Mutations in a nanobody designed against SdhE

The target was the FAD assembly factor SdhE from an unclassified Sandarakinorhabdus.

Target sequence: MSHDHRLRRLNFRAWHRGTKEADLLIGGFATRYAAGWNDAELRWFEAILDEQDVDVMGWAFGTIAVPPAFQGPLMDDLKKLDYVAVAMR

Starting nanobody, numbered sequentially along the chain: QVQLVESGGGLVQAGGSLRLSCTASGRLSGKVIMAWFRQAPGKERDRVSAIDTNDGRTWYHDSVKGRFTISRDNAKNTVYLQMNSLKPEDTAVYYCAAFIFPGGNILHFRLYWGQGTQVTVSS

Folding the sequences together gives this model.
Amino acid sequence: MSHDHRLRRLNFRAWHRGTKEADLLIGGFATRYAAGWNDAELRWFEAILDEQDVDVMGWAFGTIAVPPAFQGPLMDDLKKLDYVAVAMR
Amino acid sequence: QVQLVESGGGLVQAGGSLRLSCTASGRLSGKVIMAWFRQAPGKERDRVSAIDTNDGRTWYHDSVKGRFTISRDNAKNTVYLQMNSLKPEDTAVYYCAAFIFPGGNILHFRLYWGQGTQVTVSS
Repeated sequence: MSHDHRLRRLNFRAWHRGTKEADLLIGGFATRYAAGWNDAELRWFEAILDEQDVDVMGWAFGTIAVPPAFQGPLMDDLKKLDYVAVAMR
Repeated sequence: QVQLVESGGGLVQAGGSLRLSCTASGRLSGKVIMAWFRQAPGKERDRVSAIDTNDGRTWYHDSVKGRFTISRDNAKNTVYLQMNSLKPEDTAVYYCAAFIFPGGNILHFRLYWGQGTQVTVSS
């Protein structure tokens, strides 16, 4: 699968979570950051998309401790919520 | 329904300190996370620090860890951001934000913003 196809699939999954708030948070994050990701970072986000939205959003807001497997710079970016201000006007 | 009022911004020399305040008024129910965001010209707002007003858990952006401290006074519905060792890179409009989760449901939240307070750090 080409990098562009992988990104299109990721963006579709990120924006189709099933609630407006989860779509805006998870989709907004992908829109903000995904174009610059390497293969390992893409794999990290694909694993995030397989998790429950309640857990992902809890990690982003800081209400749930982040499992060691997901800790790192991309989780730090998710916690910045800089994409939320744009998406939730 | 919820109003946030910031204060404490201003002009300060590099190495100096400022203390920002944000007071919430209106109906606060459920889980509430208060946060400080900042926005420099040409950039998106990003979260600098946050505190869960129920249990006191905090979060800090790596660029401010060890320099900034968020705290709360629940009796006054107020959170503070103590900013020490300020750098020109900290120059921004600082916004208070409230994430309110009715019934404690993380999948549903309302977001409220203050009007912002300017912090300018001169070299």

All structures and outcomes described here were computed predictions, not measurements.

The first variant carried Ile106→Pro in the binder's CDR3 loop, where isoleucine had rested against target Val54, Met57, Gly58 and Phe61. The predicted effect was highly unfavorable for binding, and the starting design remained the baseline. The complex could not be modelled reliably. Proline may have both removed a hydrophobic contact and distorted the loop.

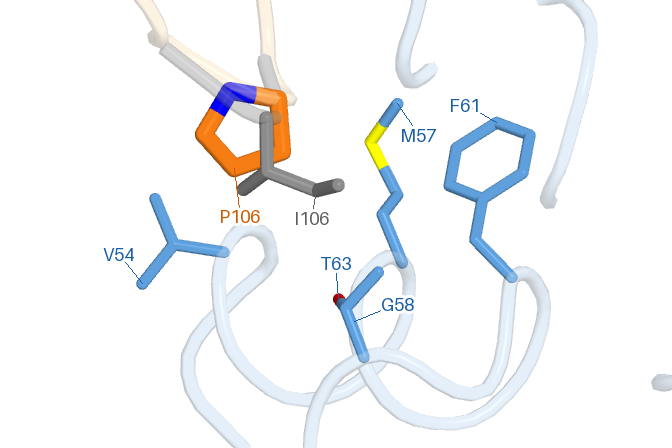
Ile106→Pro, with the old side chain in gray, the new one in orange and target Val54, Met57, Gly58 and Phe61 in blue. Throughout, dashed lines are the polar contacts of just the one model drawn; the text goes by what most predictions agree on, which may be fewer bonds.

Arg57→Glu/Phe109→Val replaced a CDR2 arginine hydrogen-bonded to the target backbone at Gly62 and Thr63, and a CDR3 ring seated among target Glu21, Met57, Phe61 and Met88. Predicted binding suffered badly, and no dependable pose emerged. Glutamate cannot donate arginine's hydrogen bonds and valine fills less space than phenylalanine, so either mutation could have been responsible.

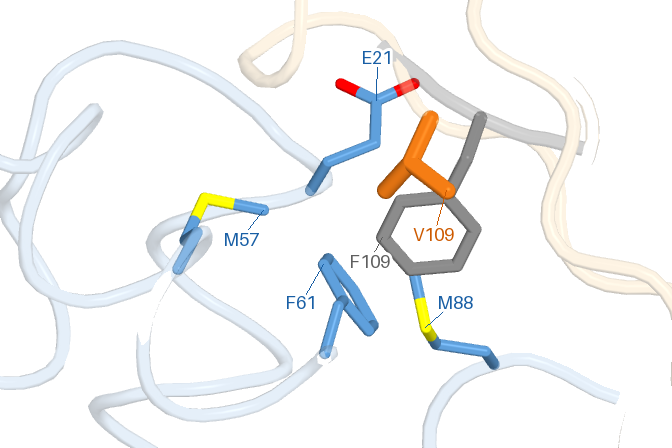
Phe109→Val beside target Glu21, Met57, Phe61 and Met88.

Val32→Arg changed a CDR1 residue that had no consistent contact with the target. Modelled binding afterward was weaker. The arginine also found no lasting partner, while binder Arg47 lost its backbone-to-backbone hydrogen bond with target Lys80. Any effect was presumably indirect.

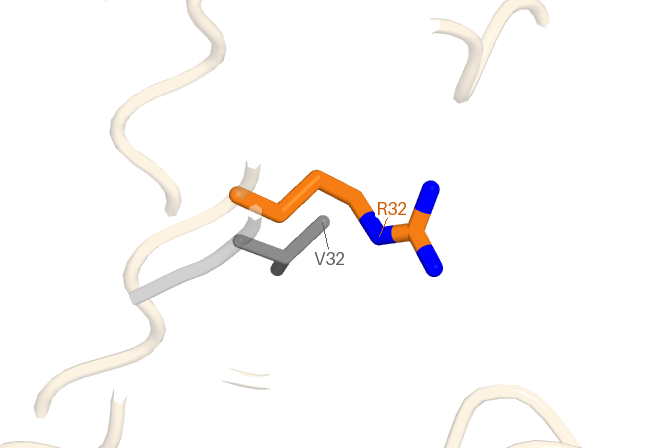
Val32→Arg, with no target residue near enough to be drawn.

Ile106→Asn/Leu107→Met altered two CDR3 neighbors, the first lying on target Val54, Met57, Gly58 and Phe61 and the second on Asp53 and Val54. This variant was predicted to be a far weaker binder than the baseline, and its placement was uncertain. A polar amide was probably ill suited to so nonpolar a patch, although the methionine may have contributed.

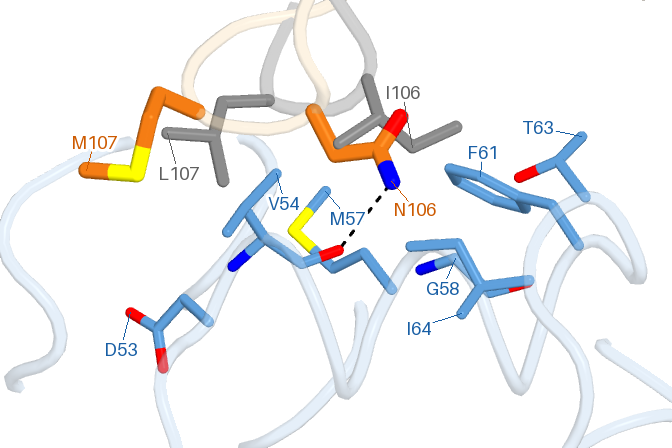
Ile106→Asn/Leu107→Met with target Asp53, Val54, Met57, Gly58 and Phe61.

Val32→Arg/Asp55→Ser combined mutations in CDR1 and CDR2, at positions where neither original residue had steadily touched the target. The computed verdict was a gain, and the variant became the baseline. Neither new side chain engaged the target, but the backbone of binder Leu107 gained a hydrogen bond to target Thr19, and binder Lys31 drew back from target Thr63. Since Arg32 alone had been unfavorable, Ser55 appeared to make the difference, by itself or in concert with the arginine. Direct contacts did not explain how.

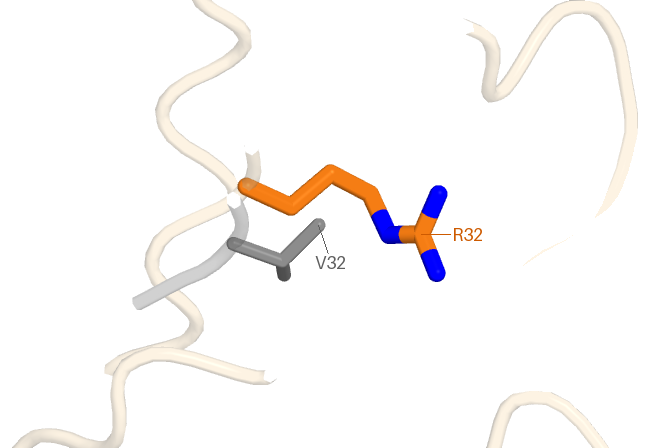
The Val32→Arg site, with no target residue within drawing range.

Leu107→Ile/Phe109→Tyr replaced the leucine that contacted target Thr19, Asp53 and Val54, and the ring that met Glu21, Met57, Phe61 and Met88. Modelling suggested that the binder lost affinity. Tyrosine kept the same partners and isoleucine reached target Met57, but the backbone hydrogen bond to Thr19 disappeared, as did the contact of binder Ile33 with target Phe61. The added hydroxyl or the branching near the backbone may have shifted the loop.

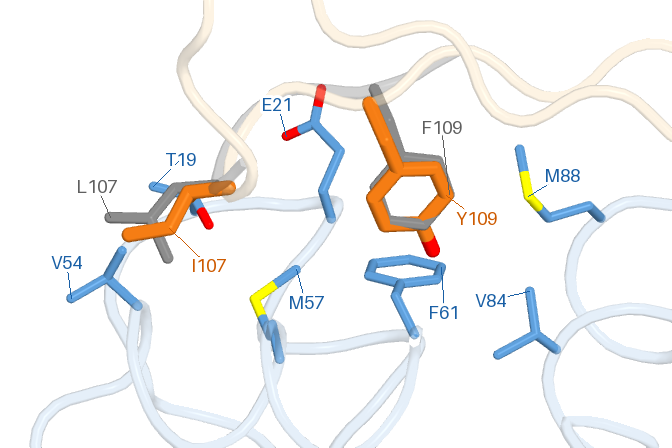
Leu107→Ile/Phe109→Tyr among target Thr19, Glu21, Val54, Met57, Phe61 and Met88.

His108→Phe/Leu111→Ala changed a CDR3 histidine that touched target Thr19 and hydrogen-bonded to Glu21, along with a leucine lying against target Met88. The predicted effect on binding was strongly unfavorable. The new residues still met Thr19 and Met88, but phenylalanine could not supply the bond to Glu21. Binder Arg47 also lost hydrogen bonds to the target backbone at Ala60, Phe61 and Lys80, suggesting a disturbance that spread beyond the loop.

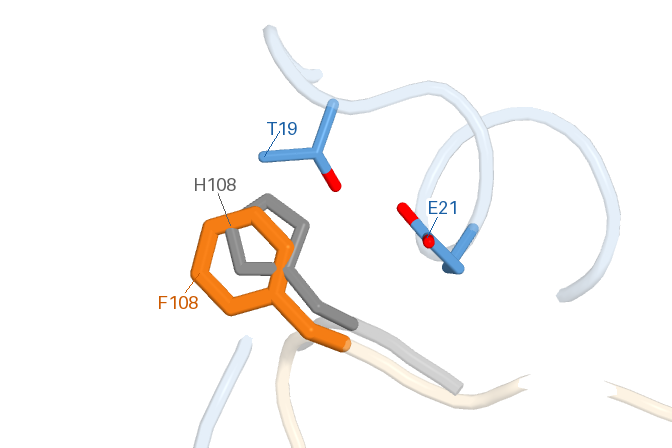
His108→Phe next to target Thr19 and Glu21.

Ser29→Phe/Leu107→Thr involved a CDR1 serine without a stable target contact and the leucine beside target Thr19, Asp53 and Val54. Predicted binding improved, and both mutations entered the baseline. Thr107 kept the leucine's contacts, including the backbone hydrogen bond to Thr19, and added target Met57, while Phe29 found no regular partner. A small, partly polar residue may have suited this mixed surface, but neither mutation was tested alone.

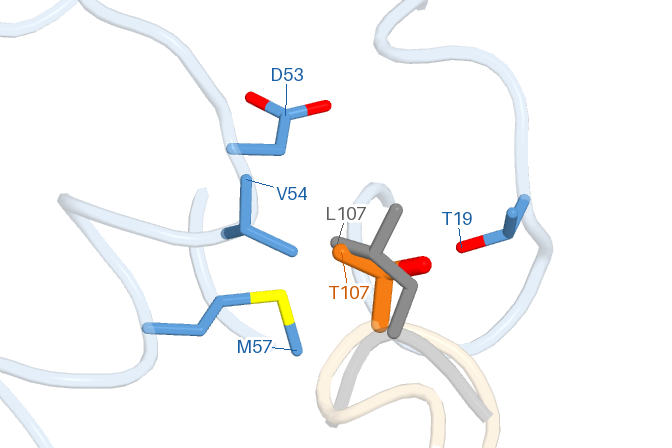
Leu107→Thr with target Thr19, Asp53, Val54 and Met57.

Phe109→Leu exchanged the ring among target Glu21, Met57, Phe61 and Met88 for an aliphatic side chain. Binding after this mutation was predicted to be much weaker, and no trustworthy complex was obtained. Hydrophobicity alone was apparently insufficient. The site seemed to need the size and flat face of a ring, which generally fits well against methionines and other aromatics.

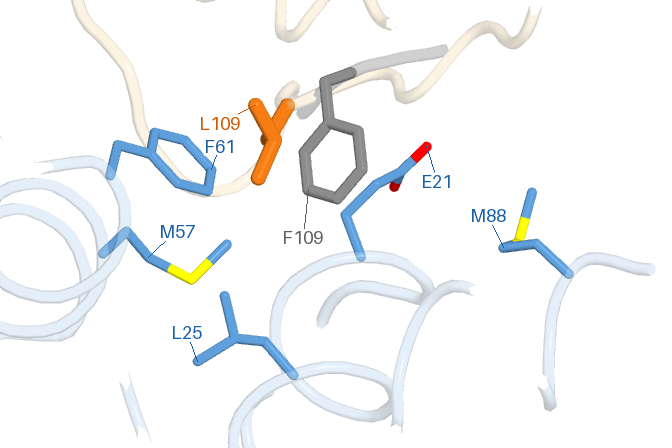
Phe109→Leu amid target Glu21, Leu25, Met57, Phe61 and Met88.

Ile106→Val/Phe109→Ser shortened two side chains that shared target Met57 and Phe61 as partners. The variant was computed to be a much poorer binder than the baseline and could not be placed with confidence. Loss of the ring was a likely cause, given the result with Leu109, so the tolerance of position 106 for valine remained unknown.

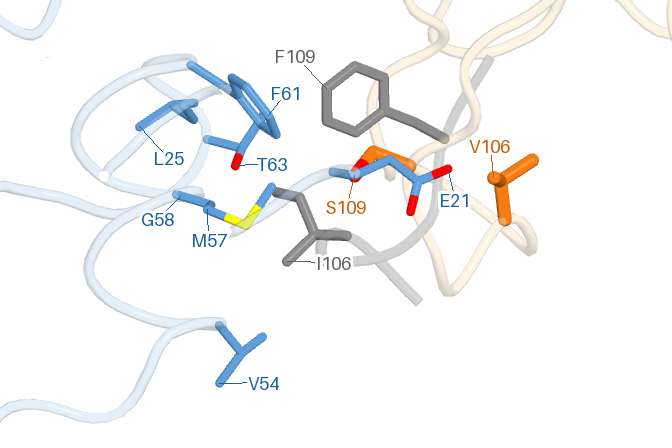
Ile106→Val/Phe109→Ser facing target Glu21, Leu25, Val54, Met57 and Phe61.

Asp52→Ser replaced a CDR2 aspartate that only grazed target Thr63. The predicted verdict was a large loss. Serine made no persistent target contact, and packing was lost between binder Arg47, His61 and Phe109 and target Phe61, Lys80 and Met88, respectively, although binder Glu44 gained a salt bridge to target Arg32. The aspartate may have helped organize the nanobody's own binding surface.

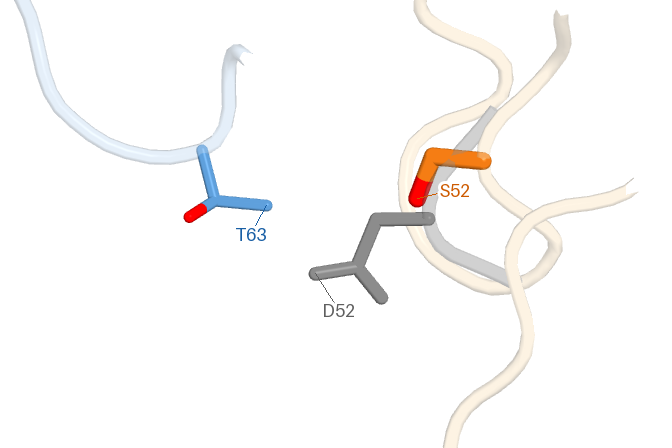
Asp52→Ser near target Thr63.

Trp59→Glu put a carboxylate where a CDR2 indole had lain against target Lys79. Modelling suggested a steep drop in affinity. Glu59 formed a salt bridge with that lysine, and binder Glu44 gained polar contacts with target Arg32 and Tyr33. However, binder Ile33, Phe37 and Arg45 parted from target Phe61, Leu81 and Ala85, respectively. The new charge pairs apparently could not make up for the broad indole surface and the packing lost with it.

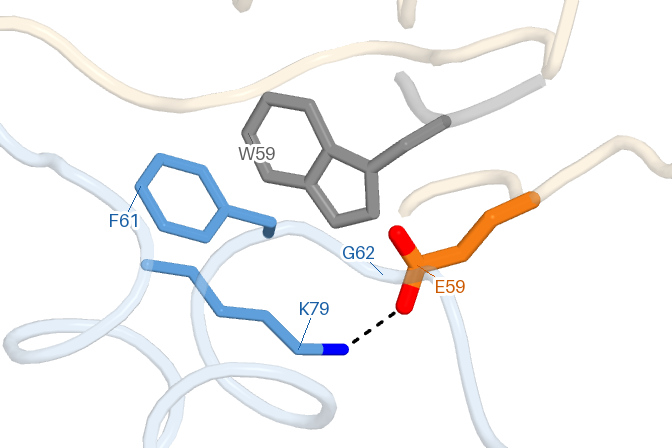
Trp59→Glu with target Phe61, Gly62 and Lys79.

Phe109→Tyr, now made alone, added a hydroxyl to the ring contacting target Glu21, Met57, Phe61 and Met88. The computed effect was very unfavorable for binding. Tyrosine kept the other partners but lost Met88, and binder His61 separated from target Lys80. The site probably accommodated a polar group at the ring's tip poorly.

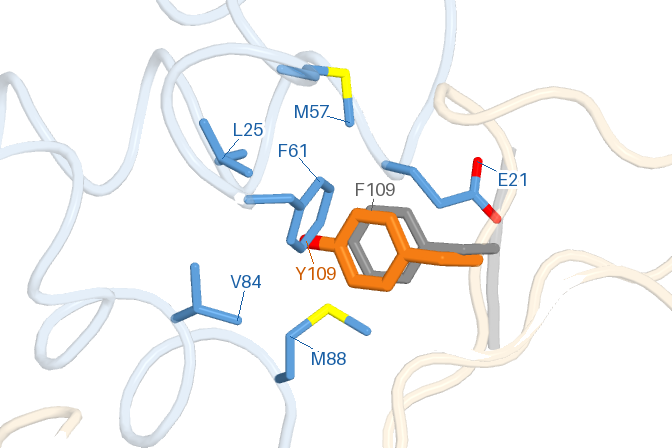
Phe109→Tyr among target Glu21, Leu25, Met57, Phe61, Val84 and Met88.

Thr107→Tyr/Phe109→Tyr joined the same ring mutation to a replacement of the threonine that met target Thr19, Asp53, Val54 and Met57. Predicted binding suffered severely, leaving no reliable pose to inspect. Tyr109 alone had been enough for a large loss, so the role of the extra bulk at position 107 could not be judged.

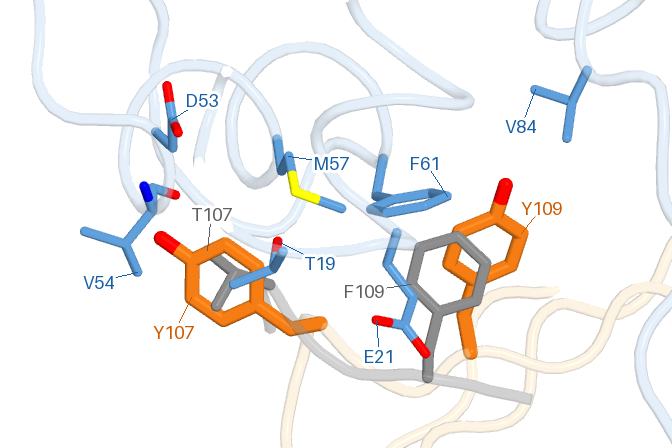
Thr107→Tyr/Phe109→Tyr beside target Thr19, Glu21, Asp53, Val54, Met57 and Phe61.

Asn105→Asp introduced a negative charge at a CDR3 position that just brushed target Val54. Modelled binding afterward was stronger, and the variant became the baseline. Aspartate touched Val54 just as lightly, while binder Phe109 gained a contact with target Leu25. A small adjustment of the loop may have seated the ring better, but the aspartate's own contacts offered no explanation.

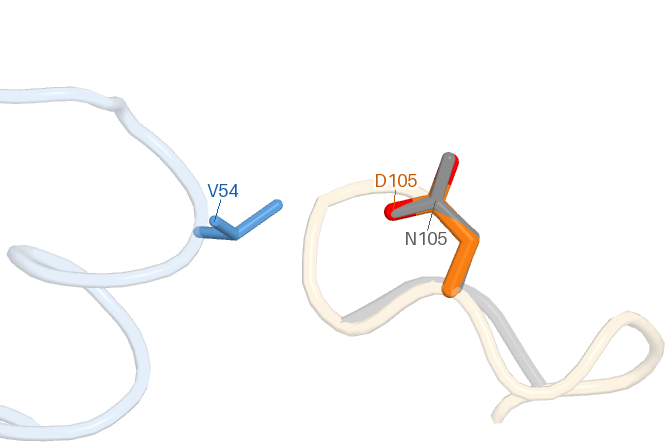
Asn105→Asp next to target Val54.

Ile106→Pro/Phe109→Ile replaced the isoleucine on target Val54, Met57 and Phe61, and the ring now surrounded by Glu21, Leu25, Met57, Phe61 and Met88. The variant was predicted to bind far more weakly than the baseline, with no well-defined arrangement on the target. Either mutation might have sufficed, judging from the earlier results with Pro106 and Leu109.

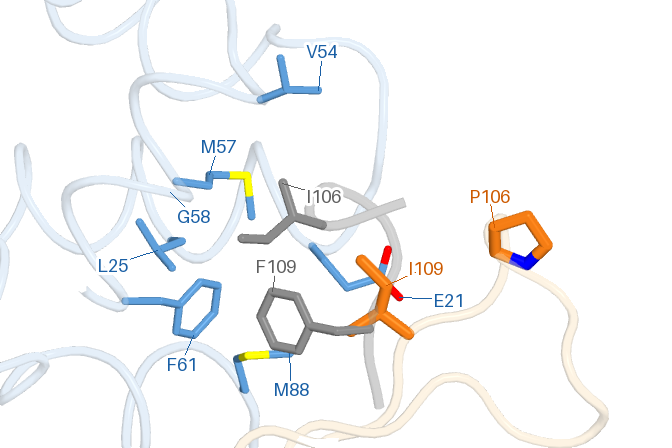
Ile106→Pro/Phe109→Ile laid onto the earlier design's pose, with target Leu25, Val54, Met57, Phe61 and Met88.

Asp105→Glu/Thr107→Ile lengthened the acid at the edge of target Val54 and removed the hydroxyl from the residue contacting Thr19, Asp53, Val54 and Met57. The computed verdict was a heavy loss. Glu105 had no stable partner, and Ile107 kept the packing but lacked the backbone hydrogen bond to Thr19. Binder Phe109 gained a backbone hydrogen bond to target Glu21 but left Leu25. Both variants containing Ile107 had lost the Thr19 bond, hinting that isoleucine disturbed the local backbone, though it was never tested alone.

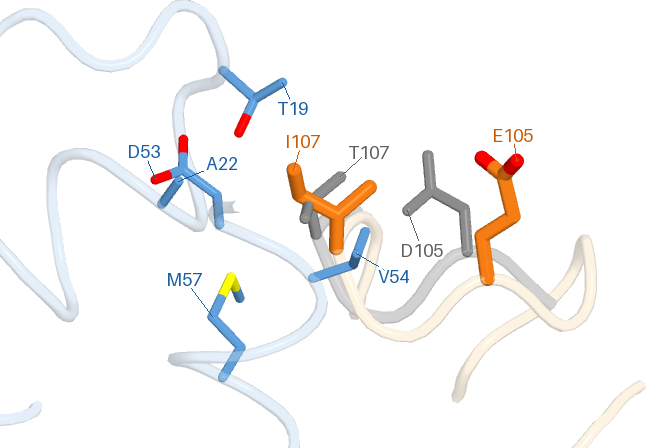
Asp105→Glu/Thr107→Ile with target Thr19, Ala22, Asp53, Val54 and Met57.

Lys31→Asn/Phe109→His changed a CDR1 lysine in marginal contact with target Thr63 and the ring among target Glu21, Leu25, Met57, Phe61 and Met88. Modelling suggested that the binder lost much of its affinity, and it gave no convincing pose. Histidine, although aromatic, was probably too small and polar for the site, but a contribution from Asn31 could not be excluded.

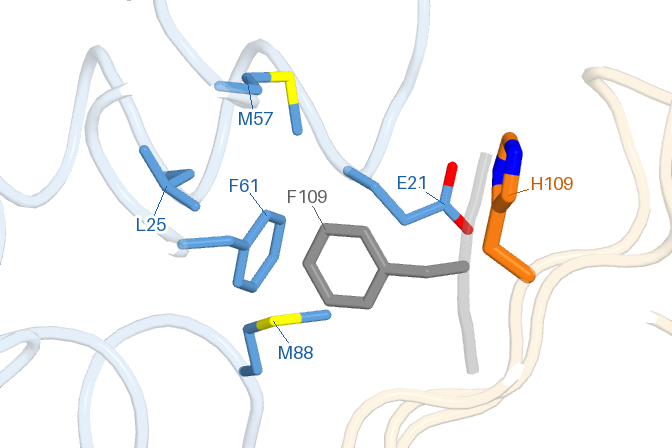
Phe109→His superimposed on the earlier design's pose, with target Glu21, Leu25, Met57, Phe61 and Met88.

Arg57→Thr/Phe101→Gln replaced the arginine that hydrogen-bonded to the backbone of target Gly62 and lay along Thr63 and Ile64, together with a CDR3 ring touching target Phe61. The predicted effect was sharply unfavorable for binding, and the geometry of the complex was unresolved. Threonine lacks arginine's reach and glutamine lacks an aromatic face, so either change could have weakened the interface.

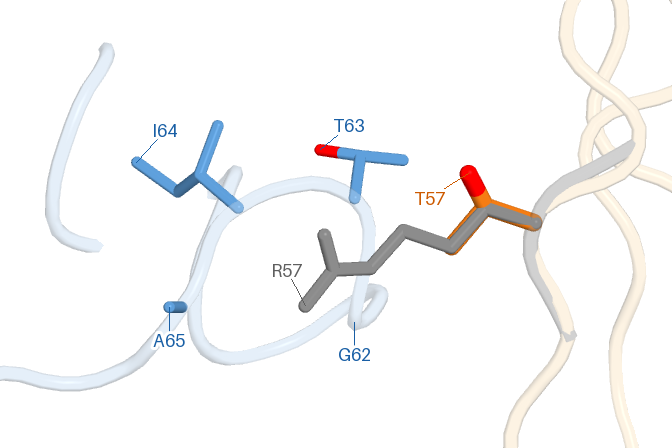
Arg57→Thr laid onto the earlier design's pose, beside target Gly62, Thr63, Ile64 and Ala65.

The best design overall carried Ser29→Phe/Val32→Arg/Asp55→Ser/Asn105→Asp/Leu107→Thr. It was predicted to bind far better than the starting nanobody, and its interface was modelled with confidence.

Final sequence: QVQLVESGGGLVQAGGSLRLSCTASGRLFGKRIMAWFRQAPGKERDRVSAIDTNSGRTWYHDSVKGRFTISRDNAKNTVYLQMNSLKPEDTAVYYCAAFIFPGGDITHFRLYWGQGTQVTVSS

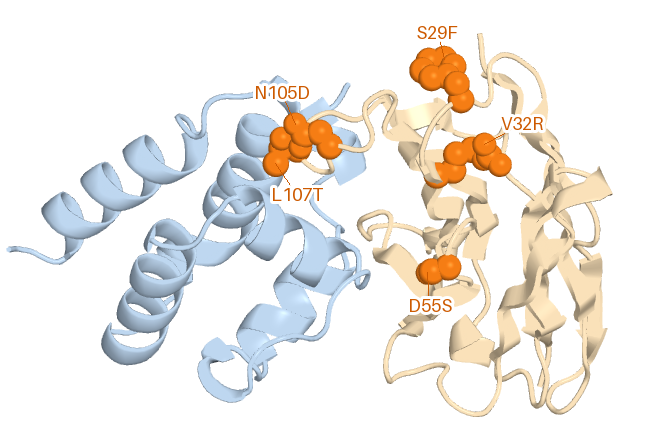
The whole final complex, with the target in pale blue, the binder in pale orange and the side chains that differ from the start as orange spheres.

The predictions favored a binder that covered the hydrophobic surface around target Met57 and Phe61. The clearest preference was for phenylalanine at binder position 109, since every variant that replaced it fared worse, including those with only leucine or tyrosine substituted. Binder Ile106, Ile33, Phe99 and Phe101 completed the nonpolar cluster around target Phe61. Nearby, the favored loop had aspartate at 105, histidine at 108, leucine at 111 and a compact threonine at 107 whose backbone hydrogen-bonded to target Thr19.

Outside CDR3, the predictions favored keeping the binder's long Arg57 against the target backbone, its broad Trp59 against target Lys79, and Asp52 despite its slight contact. Serine was preferred to aspartate at binder position 55, at least alongside Arg32. Framework Arg47, never itself mutated, hydrogen-bonded to the target backbone at Ala60, Phe61, Lys79 and Lys80. The changes to avoid, by these predictions, were smaller or more polar residues at 109, proline at 106, trading Trp59 for a salt bridge and, less certainly, a polar residue at 106 or isoleucine at 107.